# Side-chain changes in a minibinder against a PEP-CTERM protein

The target is a PEP-CTERM sorting domain-containing protein.

Target sequence: MPIEYRRHRPTYRLQKYLMPMPMAWAALAATLCAAPAQAALLWDWQYVASGVDARGTLTTADNADADGYYLVTGITGLRNGDSIVSLQPHGTAIPGNEPFAVDNLVRADGRLTTHGIGYATAGGTYANLFLASWLSPAAYVEFSSVPAVPSTAEVQVSFSVMPSSVPEPATFLMAALGGAALWLRRGRGAGPGRAADRRA

Starting binder: MSKILEEFINIPFSPEMEDELYEMMKEVMEEVKKLKEEGMSEEEFEYLDKKYEKFKELAKKYGGTSKHLRLLALIRDALIEILKQ

Co-folded model of the target and the binder:
């Protein structure tokens, strides 16, 4: 019957061989990090007005369309200290802004369309940032909605976006390798052949 | 030129009609998609663009909402894109 109740797996998977497991894991992680370098572009964005301060990073496709626009595929950052948690799906309107669907496009010079980009925050705020092309001169506007209140607001903002300054990949690779190593060792049951016993 | 587009750009501006303009929007957007396939003459665009500028002036004068102006701007941008094809 069950003898392995609550016991580690046999220890001969453990070390000597410590060299093989860490090195194989590092090679796997390095391979993953090397592959996606060409898949996406990163941009730093920000906009401000009285009562609004939002900033973060956009991820876009690496190809522009015929008009020079890149499709935004991800957004991170903070709005008024509230974490951005999702990009509004292309072709949909944020709550309370129907029928104004977002297109999530950015041009190489940082221009948005009159459809603009949409996102949600953890606190339940939805925002749509767009170019108000009817103004003279044209200006950026944020429409925001908090359905639970409910409330909406529309405010002209100073918006900019530019190519991101990316931290050195090695720093992120080391952090990712360390995290993945801990996760793999934990998931393998020997995780802590040495480490699991520390927590048990 | 599409009848729904002509009806939309000639509709009398009034802040009280904003809900009715939303009801027209679905049809206008579908017609713009069709124009992307069929094309538009430069003369048709110039007519619509003059109506757009006049409508924009009236909206500013009567304190029009940004939603109506945004909708007009989106339609104009889509028509410009069609002309570039």
């Amino acid at each position: 019957m069950p003898i392995e109740y609550r016991r580690h797996r046999p220890t001969y998977r453990l070390q000597k061989y410590l060299m093989p497991m860490p090195m194989a894991w590092a090679a796997l992680a390095a391979t993953l990090c090397a592959a996606p370098a060409q898949a996406a572009l990163l941009w730093d964005w920000q906009y401000v007005a009285s009562g609004v301060d939002a900033r973060g990073t956009l991820t876009t496709a690496d190809n522009a369309d015929a008009d020079g626009y890149y499709l935004v595929t991800g957004i991170t950052g903070l709005r008024n200290g509230d974490s951005i948690v999702s990009l509004q799906p292309h072709g949909t309107a944020i709550p309370g802004n129907e029928p104004f669907a977002v297109d999530n496009l950015v041009r190489a010079d940082g221009r948005l369309t009159t459809h603009g980009i949409g996102y949600a925050t953890a606190g339940g705020t939805y925002a749509n940032l767009f170019l108000a092309s009817w103004l003279s001169p044209a200006a950026y506007v944020e429409f925001s909605s908090v359905p639970a209140v409910p409330s909406t607001a529309e405010v002209q903002v100073s918006f900019s976006v530019m190519p991101s300054s990316v931290p050195e990949p090695a720093t992120f690779l080391m952090a990712a390798l360390g995290g993945a190593a801990l996760w793999l060792r934990r998931g393998r049951g020997a995780g802590p052949g040495r480490a699991a016993d520390r927590r048990a | 030129m599409s009848k729904i587009l002509e009806e939309f750009i000639n509709i009398p501006f009034s802040p009280e009609m904003e809900d009715e303009l939303y009801e027209m929007m679905k049809e206008v957007m579908e017609e713009v998609k069709k124009l992307k396939e069929e094309g538009m003459s430069e003369e048709e665009f110039e007519y619509l663009d003059k109506k757009y500028e006049k409508f924009k002036e009236l909206a500013k004068k009567y304190g029009g909402t940004s939603k109506h102006l945004r909708l007009l701007a989106l339609i104009r941008d889509a028509l410009i894109e069609i002309l570039k094809q």

Every structure and binding effect described here is computed rather than measured.

## Round 1

With D49Y, S66N and L74F, predicted binding stays about the same. On the binder's helix 4, N66 hydrogen-bonds to target W134, whereas serine bonded to target E154. F74 keeps leucine's contacts with target F100 and H115 but trades T114 for A101. Position 49 has no steady contact either way. The binder shifts, gaining some contacts and losing others, perhaps in balance. The starting design remains the running best.

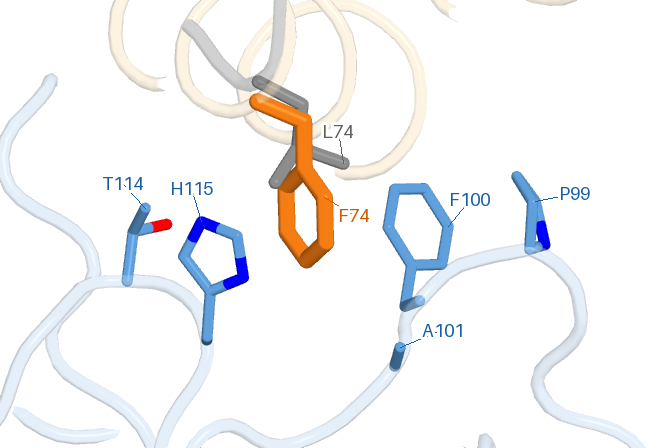
L74F near target F100, A101 and H115, with the old binder laid onto the new pose; the old side chain is gray, the new one orange and the target blue. Throughout, dashed lines are the polar contacts of just the one model drawn; the text goes by what most predictions agree on, which may be fewer bonds.

## Round 2

Trying A59V, S66N and L74F raises modeled binding sharply. N66 again bonds to target W134, and F74 lies against target F100, A101 and H115. The difference from round 1 is that the binder keeps D49 and gains V59, both on helix 3. Neither steadily touches the target, so the contacts leave the gain unexplained. All three changes carry forward.

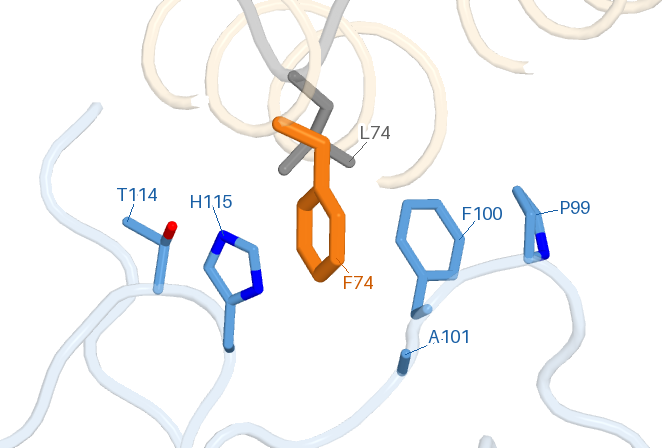
L74F beside target F100, A101 and H115, with the old binder overlaid on the new pose.

## Round 3

As for E7D, K51L and A73V, the binder is predicted to bind better. On helix 3, L51 reaches target P99 where lysine had no steady partner, and leucine plausibly suits that nonpolar ring. V73 keeps alanine's contact with target T114 but loses W134, while binder F74 gains T114 as the binder repositions. Position 7 remains outside the interface. No single change can be credited, and all three join the running best.

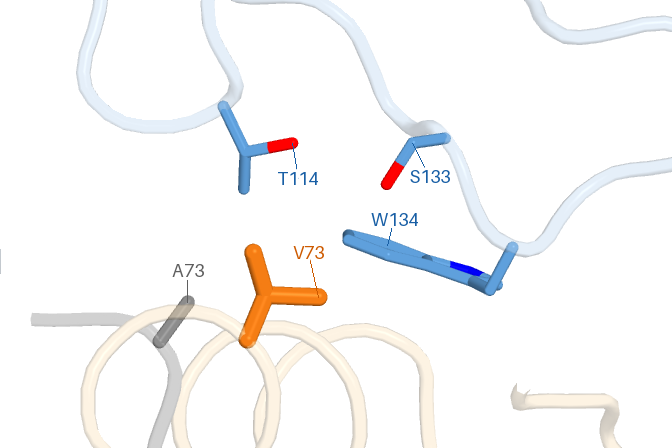
A73V with target T114, S133 and W134.

## Round 4

The modeled complex suggests that H68A and L69K tighten binding relative to the running best. Position 68 has no steady target contact before or after. K69 rests against target W134 as leucine did; lysine can lay its carbon chain along an aromatic ring while keeping its charge in water. Binder F13 also gains contact with target W134, and binder K67 with target F100, which may contribute. Both changes are kept.

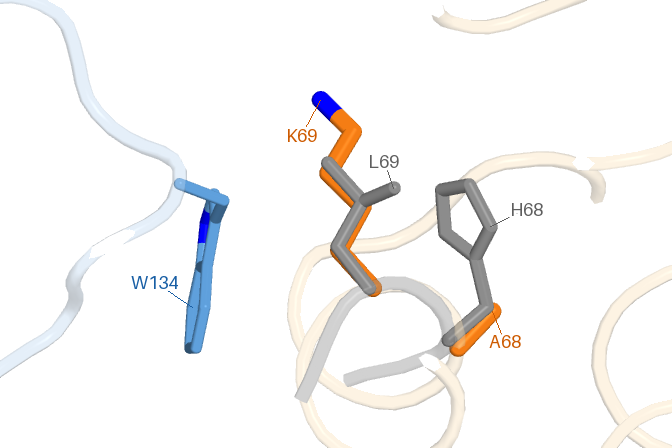
L69K and H68A, shown with target W134.

## Round 5

The predicted effect of S41N, R70V and D77Y is a large decrease in binding. The variant cannot be placed confidently, so only its former contacts are informative. Binder R70 lay against target F100, F130 and W134 and hydrogen-bonded to N128 and the backbone of T114 and H115. Valine has neither that reach nor side-chain hydrogen-bond donors, making it a likely culprit. However, D77 also touched target Y17, and S41 grazed target P10 to Y12. The running best stands.

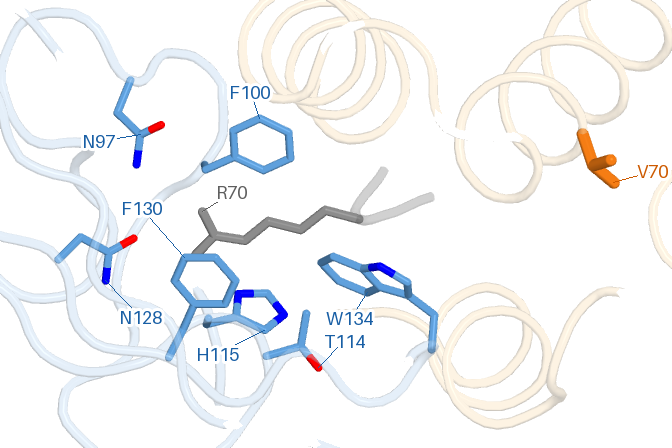
R70V laid onto the earlier design's pose, among target F100, T114, H115, N128, F130 and W134.

## Round 6

When E43K, Y47L and R70Y are tried, modeled binding drops steeply, and no reliable placement emerges. Tyrosine is large, but its rigid ring probably cannot reproduce the hydrogen bonds of R70. On helix 3, the variant also reverses the charge of E43, which touched target Y12, and removes the ring of Y47, which met target L14 and L18. None of the changes is kept.

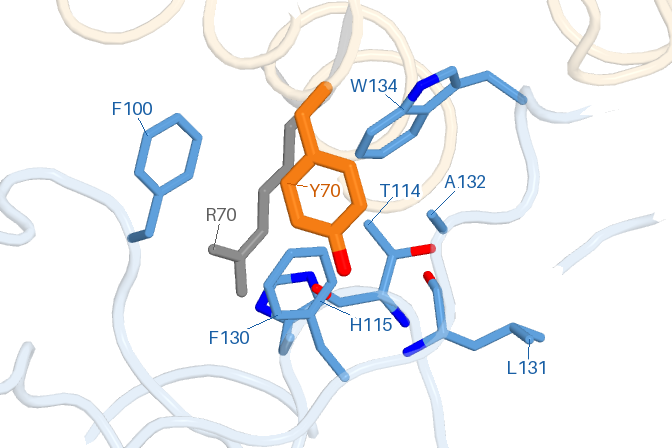
R70Y superimposed on the earlier design's pose, near target F100, H115, F130 and W134.

## Round 7

As for P15Y, G39Y and K84D, the binder ends up binding worse in the model. K84, near the binder's C-terminus, formed a salt bridge with target D67, which a negative aspartate cannot do. P15 and G39 only brushed target S136 and R13, respectively, and neither tyrosine finds a steady partner. The binder also moves, taking its E43 and E44 off target Y12. The running best is unchanged.

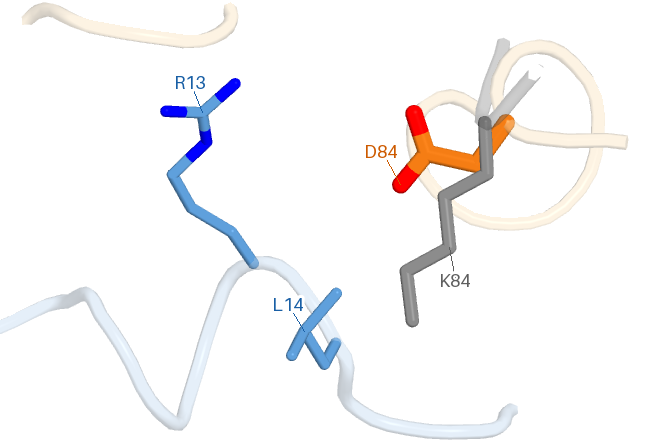
K84D with target R13 and L14, the old binder laid onto the new pose.

## Round 8

The modeled complex suggests that E43M and E44D greatly loosen binding. E44 lay along target Y12, R13 and L14, forming both a salt bridge with R13 and a hydrogen bond to its backbone. Aspartate keeps the charge but none of these contacts, perhaps because it is one carbon shorter. M43 loses target Y12, and binder Y47 and L51 lose their partners too, suggesting that helix 3 disengages. Both changes are dropped.

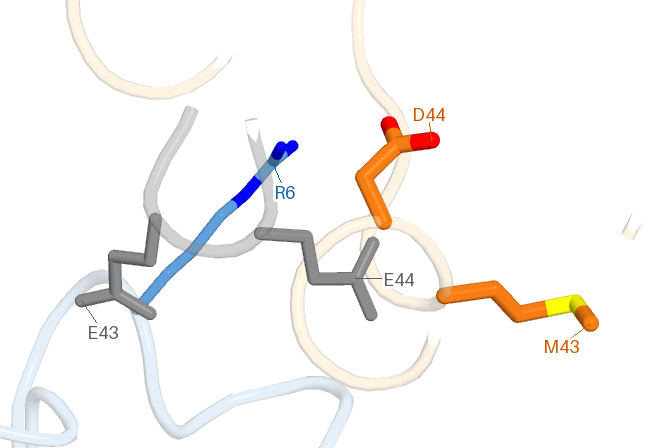
E44D and E43M with target R6, the old binder overlaid on the new pose.

## Round 9

For N66Q, L71Q and K84P, the computed change in binding is a large decrease. The longer Q66 loses asparagine's hydrogen bond to target W134 and only skims it. Q71 still meets target F100 but not P99, and its polar amide may fit that nonpolar patch poorly. P84 has no charge to pair with target D67. The running best stays.

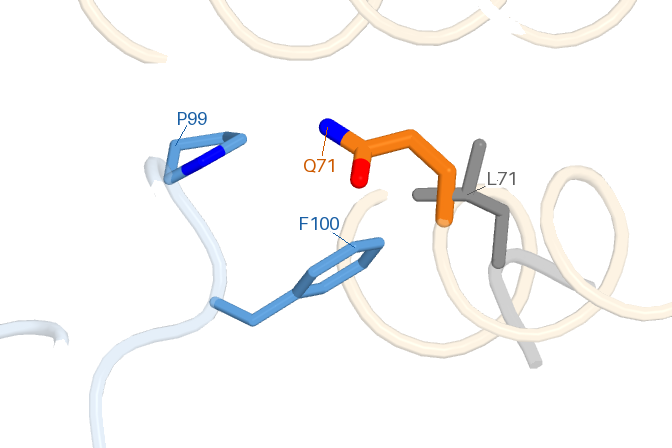
L71Q beside target P99 and F100.

## Round 10

Trying E42N, Y47H and L71F makes predicted binding fall sharply. The smaller, more polar H47 loses tyrosine's contacts with target L14 and L18. F71 retains target P99 and F100, though its bulk may help displace the binder, whose E43 and E44 leave target Y12. Position 42 has no steady contact in either form. The variant is set aside.

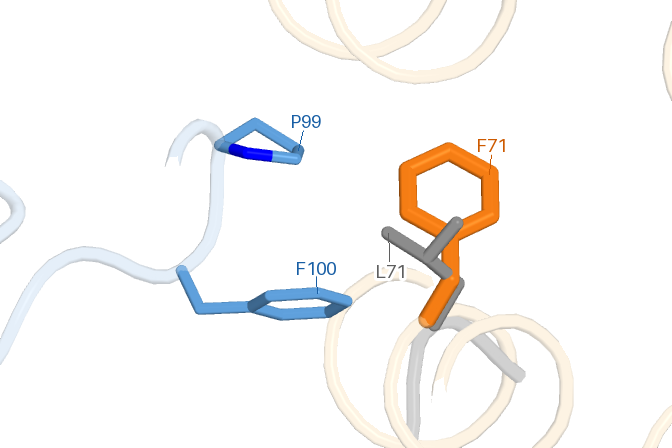
L71F next to target P99 and F100.

## Round 11

As for E44F, N66G and E81R, the binder is expected to bind far worse, and its position on the target is uncertain. Phenylalanine cannot replace the salt bridge from E44 to target R13, and glycine has no side chain to bond with target W134. E81, on helix 4, touched target Y17 and paired with K16. Arginine might ease repulsion from nearby target D67, but would face a like charge in K16. Nothing carries forward.

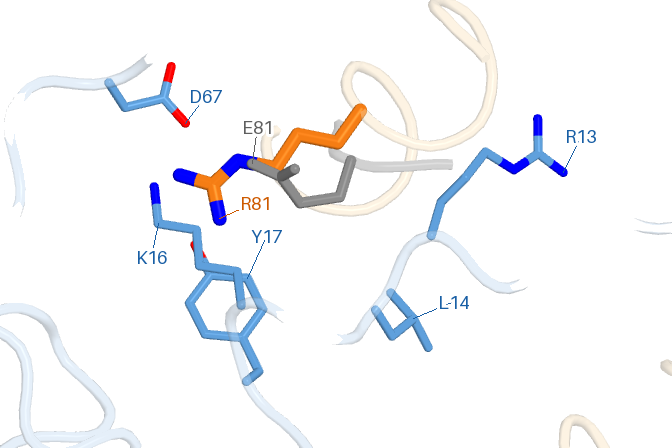
E81R laid onto the earlier design's pose, near target K16, Y17 and D67.

## Round 12

The modeled complex suggests that E42Y, A78Y and K84Y weaken binding considerably. Y84 gives up the salt bridge with target D67 for a glancing contact with target R7. A78 lightly touched target L14, yet the larger Y78 finds no steady partner, nor does Y42. The binder shifts and its E43 and E44 lose target Y12, so the added bulk seems to buy little. The running best holds.

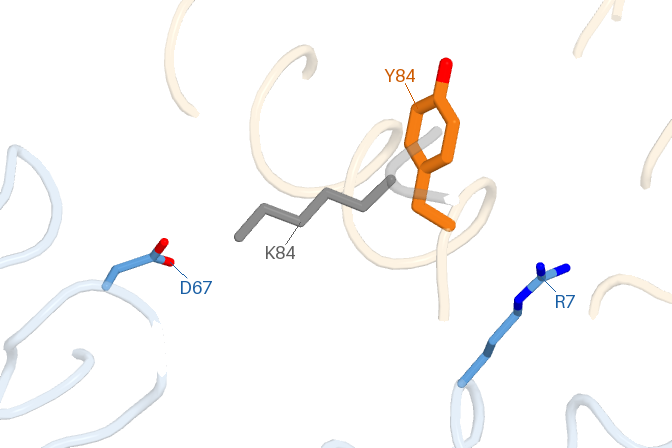
K84Y with target R7 and D67.

## Round 13

The predicted result of F74S and E81F is a large loss of binding. Serine only grazes target F100, T114 and H115, probably leaving empty much of the space the F74 ring filled. F81 loses target Y17 and the salt bridge with K16. The binder settles differently, its Y47 now reaching target A101 and H115, but this apparently does not compensate. Neither change is retained.

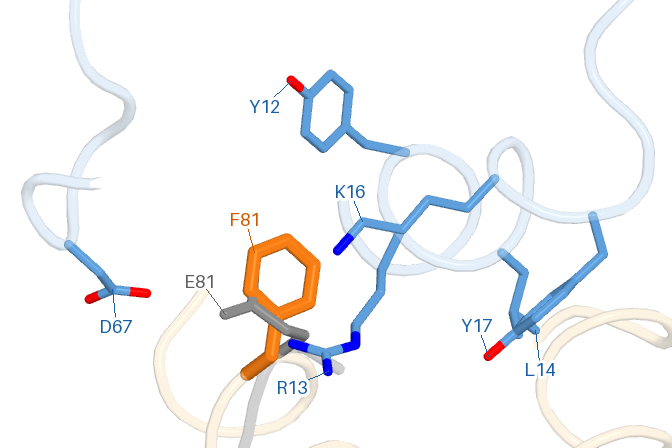
E81F with target K16, Y17 and D67.

## Round 14

When K69W, R70I and V73H are tried, modeled binding drops heavily, leaving no trustworthy arrangement of the complex. Isoleucine, like valine and tyrosine earlier, lacks the guanidinium group with which R70 bonded to the target. The bulkier W69 and H73 could also crowd target W134 and T114, their predecessors' respective partners. The running best remains.

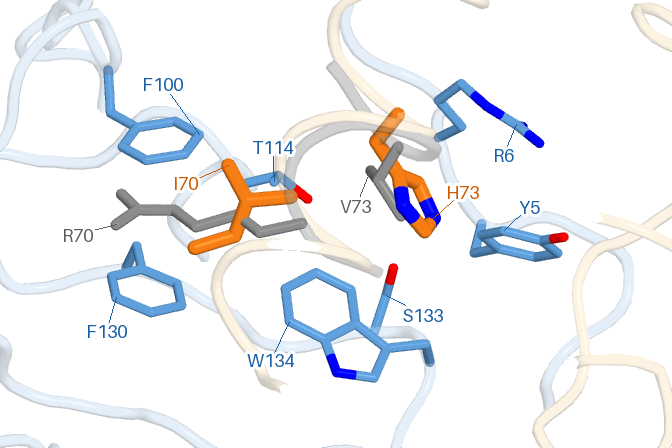
R70I and V73H with target F100, T114, F130 and W134.

## Round 15

As for Y47L, K67L and E81D, predicted binding ends up much worse, again without a dependable pose. Binder K67 lay against target F100 and formed a salt bridge with target E154; leucine could supply only the nonpolar contact. D81 may be too short to reach target K16, and L47 may cover target L14 and L18 less well than tyrosine. All three changes are discarded.

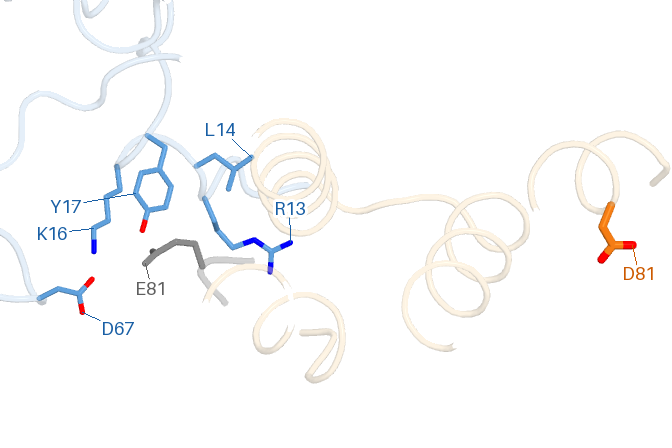
E81D superimposed on the earlier design's pose, near target K16, Y17 and D67.

## Round 16

The modeled complex suggests that K69F, F74L and I82V loosen binding. F69 still meets target W134, but binder F13 no longer does. L74 keeps target F100 and gains P99 while losing T114 and H115. V82 preserves isoleucine's backbone hydrogen bond and contact with target R13 but loses L14. The smaller side chains at 74 and 82 may fill the interface less well. The running best is retained.

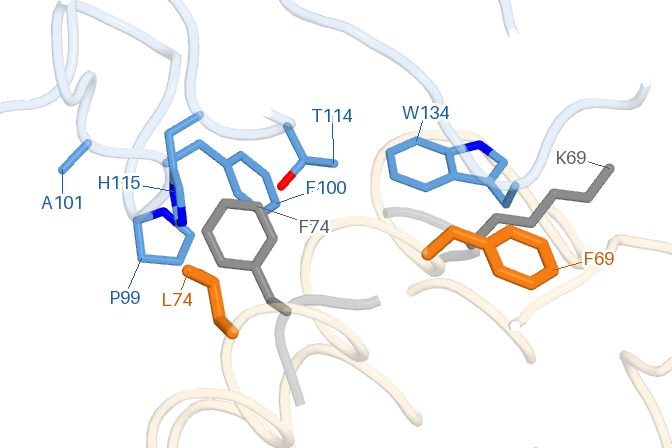
F74L and K69F with target P99, F100, T114, H115 and W134.

## What this target wants from a binder

The overall best design comes from round 4 and carries E7D, K51L, A59V, S66N, H68A, L69K, A73V and L74F. It has a confidently modeled interface and is predicted to bind far better than the start.

Final binder: MSKILEDFINIPFSPEMEDELYEMMKEVMEEVKKLKEEGMSEEEFEYLDKLYEKFKELVKKYGGTNKAKRLLVFIRDALIEILKQ

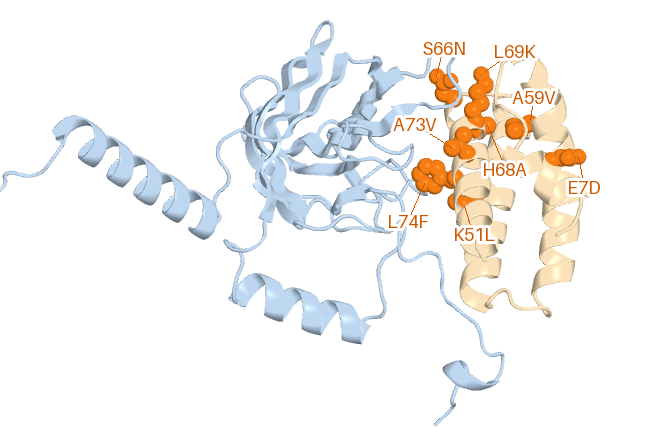
The whole final complex, with the target pale blue, the binder pale orange and side chains that differ from the start as orange spheres.

Because changes always came in groups, these preferences are inferences. At the center, the predictions favor arginine at binder position 70, lying among target F100, F130 and W134 and donating hydrogen bonds. Around it they favor nonpolar L51, L71, V73 and F74 against the target surface formed by P99, F100, T114 and H115, with N66 and K69 beside target W134.

Further out, they favor full-length, complementary charges: binder E44 with target R13, binder K67 with target E154, binder E81 with target K16, and binder K84 with target D67. Binder E43 covers target Y12, while binder Y47 and I82 cover target L14.

The predictions argue against replacing R70, shortening E44 or E81, removing or reversing the paired charges, shrinking Y47 or F74, and adding bulky aromatic rings at the edge of the interface.